Engineer: Two sequences to begin with. The first is the target, an SCP2 sterol-binding domain-containing protein from a Deltaproteobacteria bacterium, possibly one domain of a longer chain.
Target: MVTTFQPTTASAAVEGLPQVFDPAAAAGVEAVILFDLSGREPGQWTVVLHDGTCRVMHGRTMEPTVTLVMDSDVWLAIARGEKSGRDAFMNGEYQVNGDLMFMMRFGKIFPVS
The second is the binder, a nanobody, numbered straight along the chain rather than by an antibody scheme.
Starting binder: QVQLVESGGGSVQAGGSLRLSCAASGNTLSNYDVGWFRQAPGKEREGVAALFGGGVRAYYADSVKGRFTVSLDNAKNTVYLQMNSLKPEDTALYYCAAWSPSSRGLFLSAGDDKYWGQGTQVTVSA

Backbone model:
């Protein structure tokens, strides 16, 4: 059975990250990812990677090691595979700040096609 | 296969400047995302600055914004890090890296090809 990651809202896309999380790819990774969304679904979510686990909390609950700032529609499109995350970055559609080493591993930690 | 060799490290007093160079061979850097990383004693390696898409977009760590500038000279196949207003906390072994871009994945994912230099030491005294 293959589970397709096709969230219908920006909040569901953040909250669904544990479903696509690969604990083996995250071995030794400690990260606190802040999603700072604007637009149709404004809000903040904190995603914590610790000891091979992935947890999502609403709000800014910890000091982030990586911050992602974007319009919620941009995030939803990226999460659904309708927009390339790299292309969005190159076009200035989101901002990333913090741990670049982690960002280079992001695609293996959250393997979506 | 890409080989990366850093140079330009050294000792400098706080407030000073250094320019690091990273010469590449084996392939052109324009085919890769490139960047500078550093590791201070007892700390994990961290990203300092990077160029994506041959310099279309730059990334800088908050701790170095406004002080450091990354650039790429395609003709010399060399990436540079200009470090100004240096502080003792900038003391570290600085590494150059190049990695294949990935158009897949949620954000700024690297592809499978990653190359690292051996590093050049930067020491900033108070």
């Amino acid at each position: 059975m293959v589970t397709t990651f096709q969230p219908t809202t920006a909040s569901a896309a953040v909250e669904g990250l544990p479903q696509v999380f690969d604990p083996a790819a995250a071995a030794g990774v400690e990260a606190v990812i802040l999603f700072d969304l604007s637009g149709r679904e404004p809000g903040q979510w904190t995603v914590v990677l610790h000891d091979g686990t992935c947890r999502v909390m609403h709000g800014r609950t910890m000091e982030p090691t990586v911050t992602l700032v974007m319009d919620s529609d941009v995030w939803l499109a990226i999460a659904r595979g309708e927009k390339s995350g790299r292309d969005a970055f190159m076009n200035g559609e989101y901002q990333v700040n913090g741990d670049l080493m982690f960002m280079m591993r992001f695609g293996k930690i959250f393997p979506v096609s | 296969q890409v080989q990366l060799v850093e140079s330009g490290g050294g000792s400098v007093q706080a407030g000073g400047s250094l320019r690091l160079s990273c010469a590449a061979s084996g392939n052109t850097l324009s085919n890769y995302d490139v960047g500078w990383f550093r590791q201070a004693p007892g700390k994990e390696r961290e990203g300092v600055a990077a160029l994506f898409g041959g310099g279309v977009r730059a990334y800088y760590a908050d701790s170095v914004k406004g002080r450091f500038t990354v650039s790429l000279d395609n003709a010399k196949n060399t990436v540079y890090l200009q470090m100004n207003s240096l502080k003792p906390e900038d003391t570290a072994l600085y590494y150059c890296a190049a990695w294949s871009p990935s158009s897949r994945g949620l954000f700024l994912s690297a592809g499978d090809d990653k190359y690292w230099g051996q590093g050049t030491q930067v020491t900033v005294s108070a």
Where does the binder sit?

Analyst: On a largely greasy surface with positive charges around it. The target's helices supply W75, I78, R86, F89, M90, L100, M101, M103, M104, F106 and K108; its strands add F35, L68 and M70, and Y94 and V112 lie in loops. The binder's long CDR3 covers much of this, with CDR2 over F89 and M90 and D33 of CDR1 paired with R86. Nobody has measured binding here: the structures and the effects we discuss all come from a structure prediction model.

Engineer: The first step is A110P, in CDR3. A110 shares a backbone-to-backbone hydrogen bond with the target's M104 and touches its side chain. If the binder carried A110P, would its binding to the target get stronger?

Analyst: Yes, it is predicted to get stronger, so A110P joins the current lead. P110 still touches M104 but loses the hydrogen bond. Elsewhere, the binder's D33 gains contact with R86 and L108 with M103. Those additions may help, but the contacts don't really explain the gain.

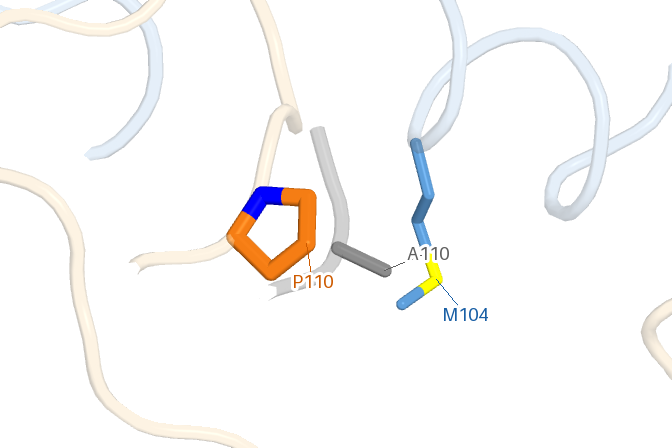
A110P beside the target's M104, with the old side chain in gray, the new one in orange and the target in blue. Dashes in these pictures mark polar contacts in a single prediction; the text follows the consensus of the predictions, so the two can differ.

Engineer: Next, S109D/K114I, also in CDR3. S109's side chain hydrogen-bonds to the backbone of the target's G107, while K114 sits near K108, positive beside positive. Good idea or bad idea for binding?

Analyst: Good idea; predicted affinity rises, and both substitutions enter the current lead. D109 now hydrogen-bonds to the backbone of the target's F106 and G107 and touches M104, which I114 also reaches. The binder's F52 and R57 lose contact with M90. Removing a positive charge near K108 probably helps, but the two changes arrive together, so neither can claim the credit.

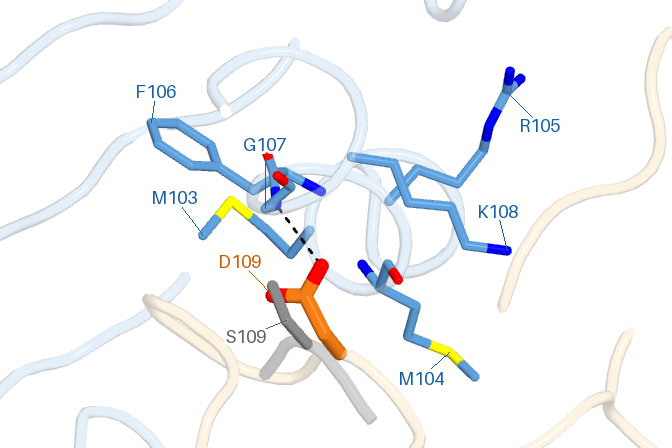
S109D at the target's M103, M104, R105, F106, G107 and K108.

Engineer: Then D109P, which replaces the aspartate that holds the backbone of the target's F106 and G107. Is the D109P variant worse at binding than the current lead?

Analyst: Yes, worse, by the model's estimate, so D109 stays. P109 makes only loose contact with the target's M103 and M104, and the binder's R57 also loses its hydrogen bond to the backbone of Y94. The likely reason is that proline's side chain can't form the hydrogen bonds and offers little contact in exchange.

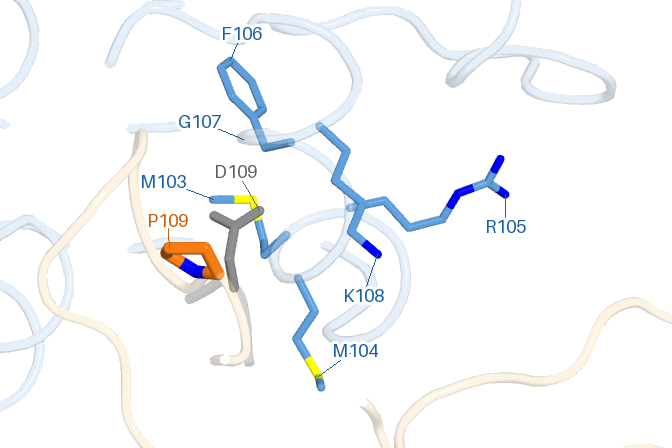
D109P near the target's M103, M104, R105, F106, G107 and K108.

Engineer: I114V is a small trim in CDR3, where I114 touches the target's M104. Would it tighten or loosen the grip on the target?

Analyst: Neither, according to the prediction, and the current lead is unchanged. V114 has no lasting contact with the target. Valine is as uncharged and nonpolar as isoleucine, so perhaps that character matters more here than the touch on M104.

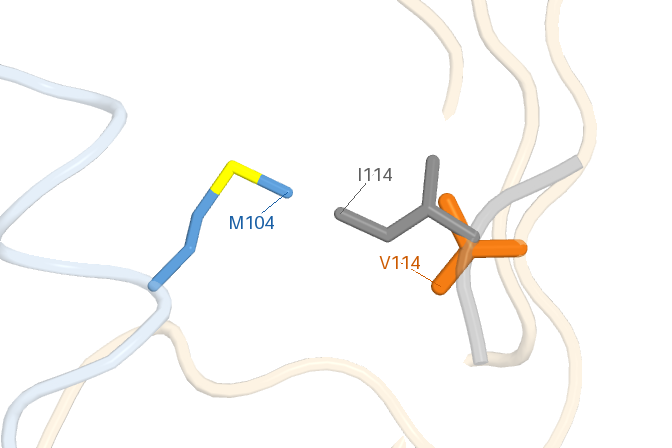
I114V beside the target's M104.

Engineer: Over to CDR2 for R57P. R57 lies against the target's F89 and hydrogen-bonds through its side chain to the backbone of F89 and Y94. Would binding get stronger with R57P?

Analyst: No, it is expected to weaken, and R57 stays. P57 touches the target's F89 and M90, but both hydrogen bonds are gone, and the neighbouring V56 loses M90. Proline's side chain has no polar group to replace arginine's, which probably accounts for the drop.

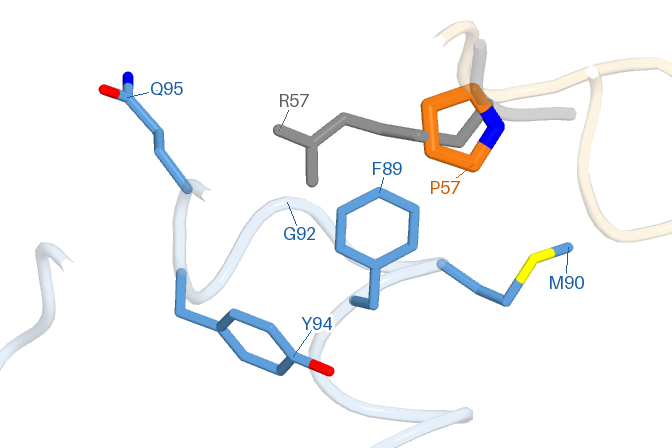
R57P among the target's F89, M90, G92, Y94 and Q95.

Engineer: Still in CDR2, G53K/V56S. G53 is only loosely near the target's R86 and M90, and V56 rests against M90. Good or bad for binding?

Analyst: Bad idea; the model has binding drop, and the lead keeps G53 and V56. K53 comes no closer than glycine did, and S56 keeps just a faint touch on M90. The binder's F52 gains M90, while I114 loses M104 and W116 loses M101. Small, polar serine probably suits greasy M90 less well than valine, though K53 may share the blame.

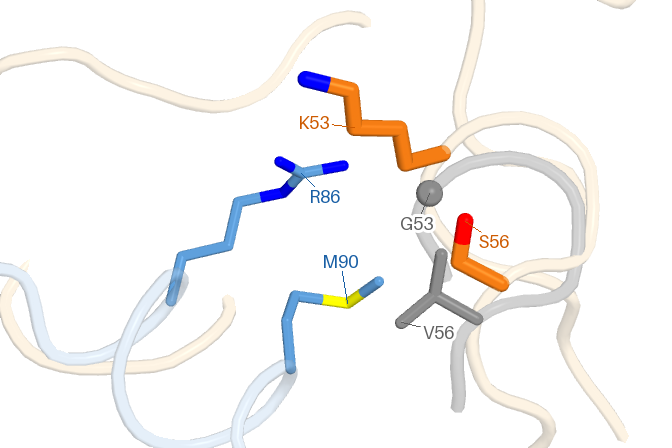
G53K and V56S near the target's R86 and M90.

Engineer: L106I/L108V reshapes two CDR3 leucines. L106 touches the target's I78, F106 and V112; L108 touches F89 and M103. Is this variant worse than the current lead?

Analyst: Yes, it's predicted to be worse, and both leucines stay. Oddly, I106 keeps all its partners and V108 even adds the target's M104. The losses lie elsewhere: the binder's F107 lets go of M70 and W75, and R57 of the backbone of Y94. Contacts at the two changed positions don't explain the drop, and the pair can't be separated.

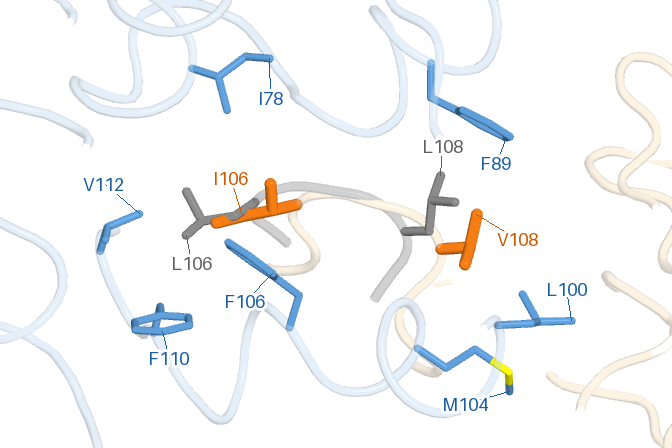
L106I and L108V among the target's I78, F89, L100, M104, F106, F110 and V112.

Engineer: Back to position 53 with G53Y, alone this time. The glycine has only that loose approach to the target's R86 and M90. Would tyrosine tighten or loosen the grip?

Analyst: Loosen it, the model suggests, so glycine remains. Y53 does gain contact with the target's M90, and the binder's L106 picks up a backbone-to-backbone hydrogen bond with G85. But R57 loses its link to Y94, and I114 its contact with M104. Tyrosine's bulk may disturb its surroundings more than the new contact repays.

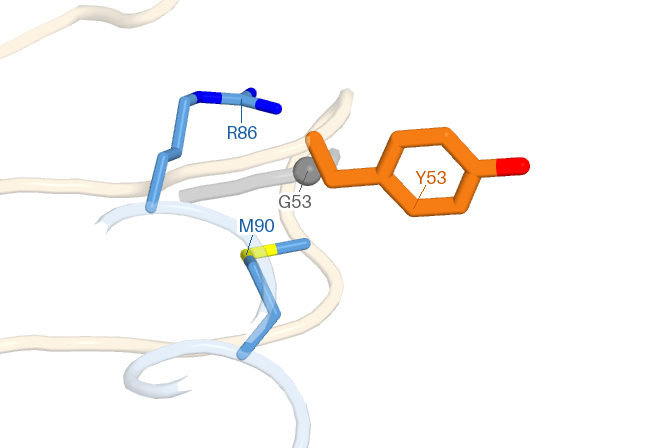
G53Y near the target's R86 and M90.

Engineer: F52R, in CDR2, takes away an aromatic ring that lies against the target's F89. Would binding get stronger?

Analyst: No, it is predicted to weaken badly, and F52 stays. The model can't settle on a dependable placement for this variant, so there are no new contacts to read. A likely reason is that a charged arginine is a poor stand-in for an aromatic side chain next to F89.

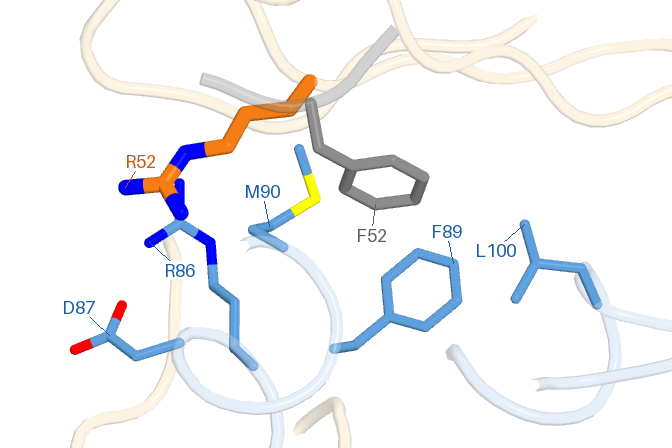
F52R near the target's R86, D87, F89, M90 and L100.

Engineer: D109Y returns to the aspartate that touches the target's M104 and hydrogen-bonds to the backbone of F106 and G107. Good idea or bad?

Analyst: Neither, really. Predicted binding holds steady, and the current lead keeps D109. Y109 gives up those hydrogen bonds but lies against the target's M104, G107 and K108. Among the knock-on changes, the binder's R57 loses its bond to Y94 and F107 loses I78. The large aromatic side chain probably makes up in contact what it loses in polar links.

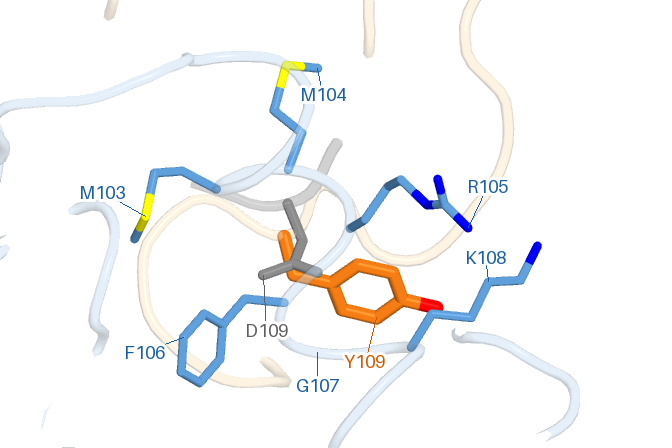
D109Y among the target's M103, M104, R105, F106, G107 and K108.

Engineer: Another go at the leucine pair: L106Q/L108I. L106 still touches the target's I78, F106 and V112, and L108 still touches F89 and M103. Is this one worse than the current lead?

Analyst: No, they're predicted to be comparable, so the leucines stay. Q106 swaps its greasy partners for the target's G107, while I108 keeps F89 and M103 and adds M104. The binder's F107 loses L68, M70 and a backbone hydrogen bond with R86, but R104 and G105 gain hydrogen bonds to S113 and S84. Gains and losses may cancel; the pair doesn't show which change does what.

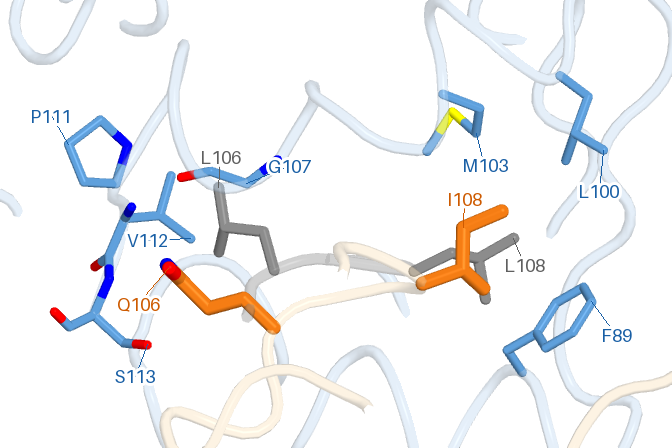
L106Q and L108I among the target's F89, L100, M103, G107, P111, V112 and S113.

Engineer: P101E, in CDR3, puts an acid where P101 touches the target's R86. Tighter or looser?

Analyst: Neither, likely, on the model's evidence, and P101 stays. E101 keeps the contact and forms a salt bridge with R86, but it also sits near the target's D87, negative beside negative. Attraction to one and repulsion from the other may roughly balance.

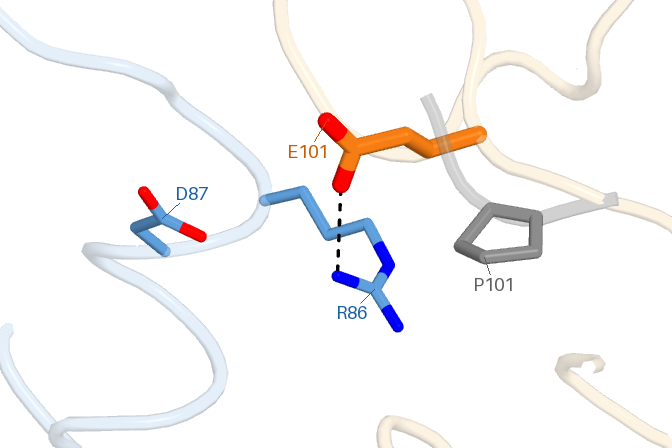
P101E near the target's R86 and D87.

Engineer: F107G/D109L is a bigger change. F107 is buried among the target's L68, M70, W75, I78, Y94, M103 and F106 and shares a backbone hydrogen bond with R86. D109 has its usual hold on F106 and G107. Would the pair strengthen binding?

Analyst: No, binding is predicted to weaken severely, and neither change is kept. The binder's G107 has only faint contact with the target, and L109 touches M104 without the aspartate's hydrogen bonds. Glycine has no side chain to fill that greasy site, which is probably a large part of the loss, but D109L comes with it and may contribute.

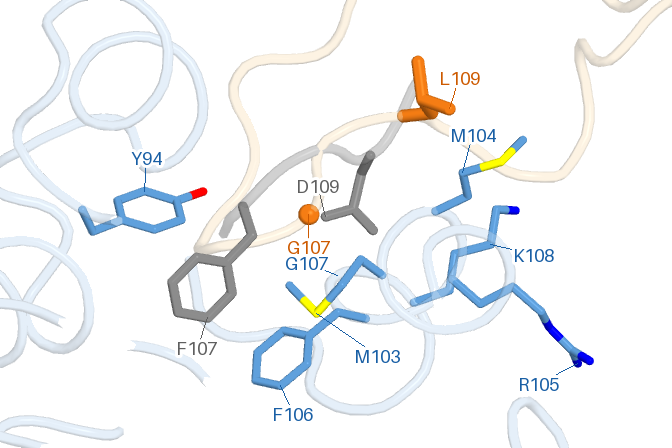
F107G and D109L among the target's Y94, M103, M104, R105, F106, G107 and K108.

Engineer: P110A would undo the lead's proline, which touches the target's M104. Good idea or bad idea, now that D109 and I114 are in place?

Analyst: Good idea; predicted affinity rises, so alanine returns and this becomes the current lead. A110 keeps M104 and regains the backbone-to-backbone hydrogen bond with it. The binder's D112 forms a salt bridge with the target's K108, and D109 now touches F106. Those polar links may explain the gain, but not why proline looked better in the original setting. The preference seems to depend on the neighbours.

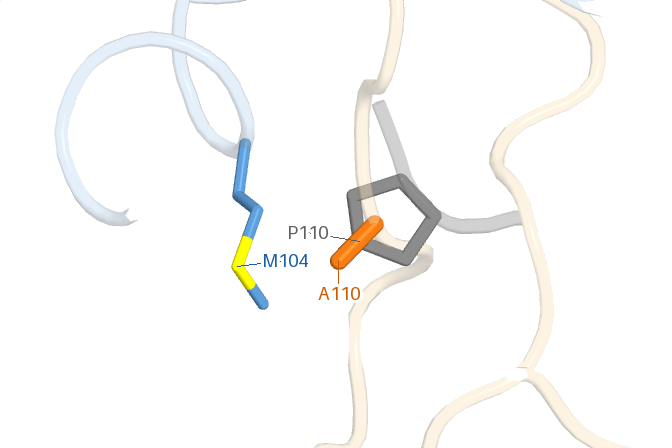
P110A beside the target's M104.

Engineer: A110L, then, at the same spot, where alanine has both the hydrogen bond and the contact with the target's M104. Is it worse than the current lead?

Analyst: Yes, far worse, the model predicts, and alanine stays. L110 keeps both interactions with M104, yet the binder's D112 loses its salt bridge with K108, F107 loses I78, and R57 loses Y94. Leucine is probably too big for this spot and pushes its neighbours out of place.

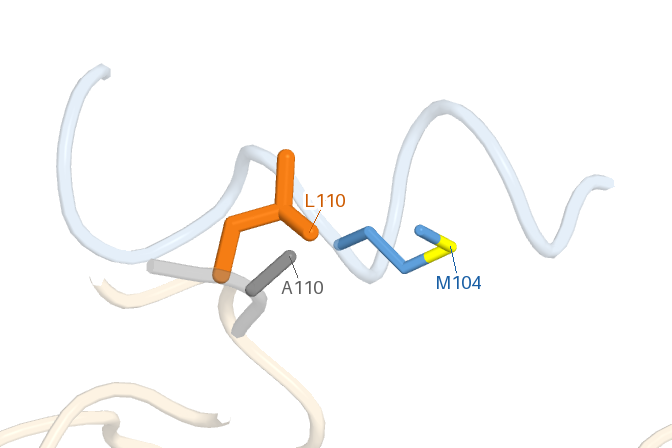
A110L beside the target's M104.

Engineer: A58I is in CDR2, where A58 has just a glancing approach to the target's F89. Would it tighten or loosen the grip?

Analyst: Neither, by prediction, and A58 remains. I58 has no lasting contact with the target, and the binder's R57 loses its bond to the backbone of Y94. The side chain at 58 seems to sit too far out for its size to matter much.

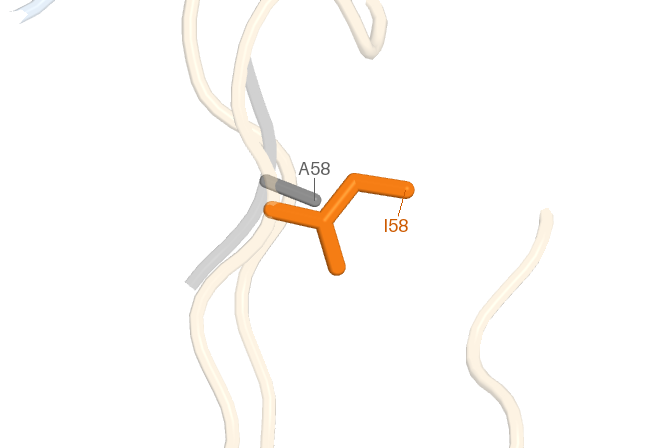
A58I, with no target residue close enough to be drawn.

Engineer: F52S tests the ring against the target's F89 again, this time with a small residue. Would binding get stronger?

Analyst: No, it is predicted to weaken greatly, so F52 stays. S52 touches the target's M90 rather than F89, and the binder's L106 and F107 trade some of their partners. Serine is small and polar, and probably can't replace an aromatic surface beside F89.

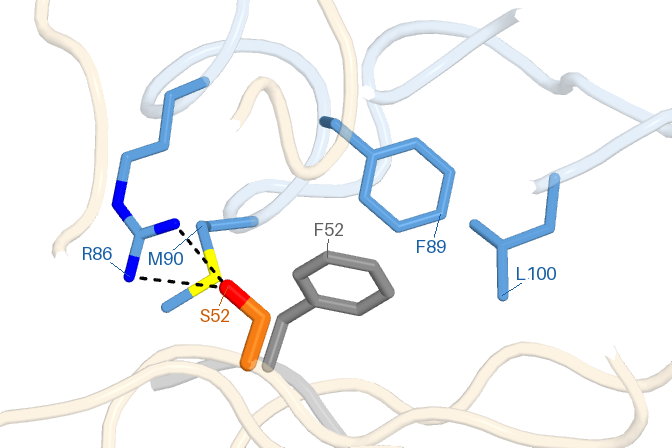
F52S near the target's R86, F89, M90 and L100.

Engineer: D33L, in CDR1, removes the acid that forms a salt bridge with the target's R86. Good or bad?

Analyst: Bad idea; predicted binding drops sharply, and D33 stays. L33 makes no steady contact with the target, and the binder's D112 also loses its salt bridge with K108. Leucine carries no charge to pair with R86, which is the likeliest reason.

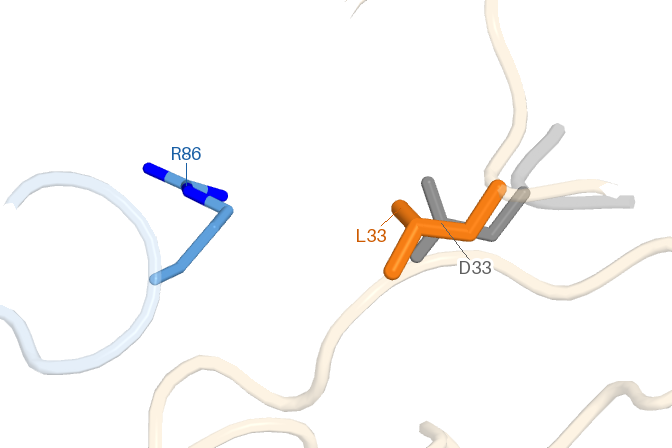
D33L near the target's R86.

Engineer: And G111N, in CDR3, where the glycine touches nothing on the target. Is that variant worse than the current lead?

Analyst: No, they're predicted to be comparable, and G111 stays. N111 makes no steady contact either, which fits the lack of any effect.

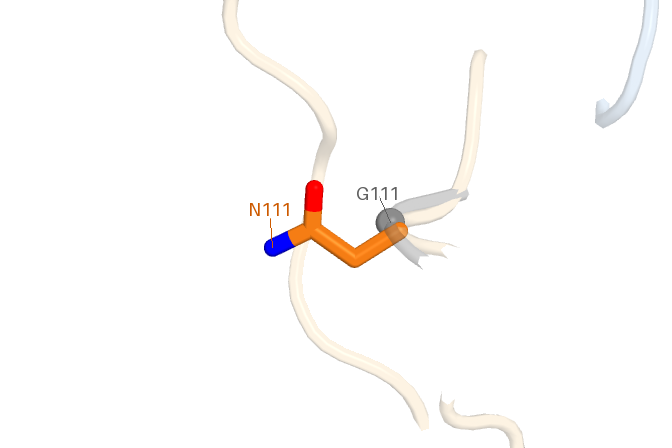
G111N, with no target residue close enough to be drawn.

Engineer: So which design finishes on top?

Analyst: The one set by P110A. Because that step restores the original alanine, it differs from the starting binder only by S109D/K114I, and it is predicted to bind far better.
Final binder: QVQLVESGGGSVQAGGSLRLSCAASGNTLSNYDVGWFRQAPGKEREGVAALFGGGVRAYYADSVKGRFTVSLDNAKNTVYLQMNSLKPEDTALYYCAAWSPSSRGLFLDAGDDIYWGQGTQVTVSA

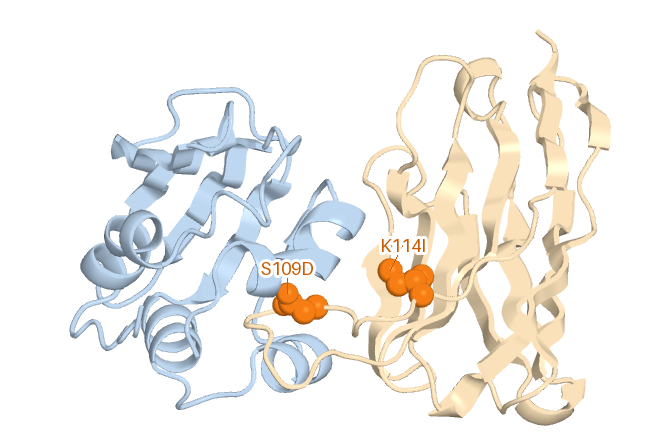
The whole final complex, with the target in pale blue, the binder in pale orange and the side chains that differ from the start as orange spheres.

Engineer: What does this target want from a binder?

Analyst: The predictions favor an acid at 33 to pair with the target's R86, and an aromatic at 52 against F89, where both arginine and serine cost a great deal. They favor keeping R57, whose side chain hydrogen-bonds to the target's backbone; proline there is worse. F107 fills the greasy site between L68 and F106, and a large aromatic looks important, though its only test also changed D109.

Around the target's M104 to K108, position 109 accepts aspartate or tyrosine but not proline. Position 110 wants a small residue: leucine is far worse, and the choice between alanine and proline shifts with the neighbours. At 114, isoleucine and valine do equally well, and avoiding a positive charge near K108 seems wise, though K114I was only tried alongside S109D.

Glycine is the safer choice at 53, since tyrosine hurts. V56 is probably worth keeping against M90, but its one test included G53K. Positions 106 and 108 give mixed results, always as a pair, so they support no firm rule. Single changes at 58, 101 and 111 make little difference, so effort is better spent on the charge pairing, the aromatic contacts and the tight fit at 110.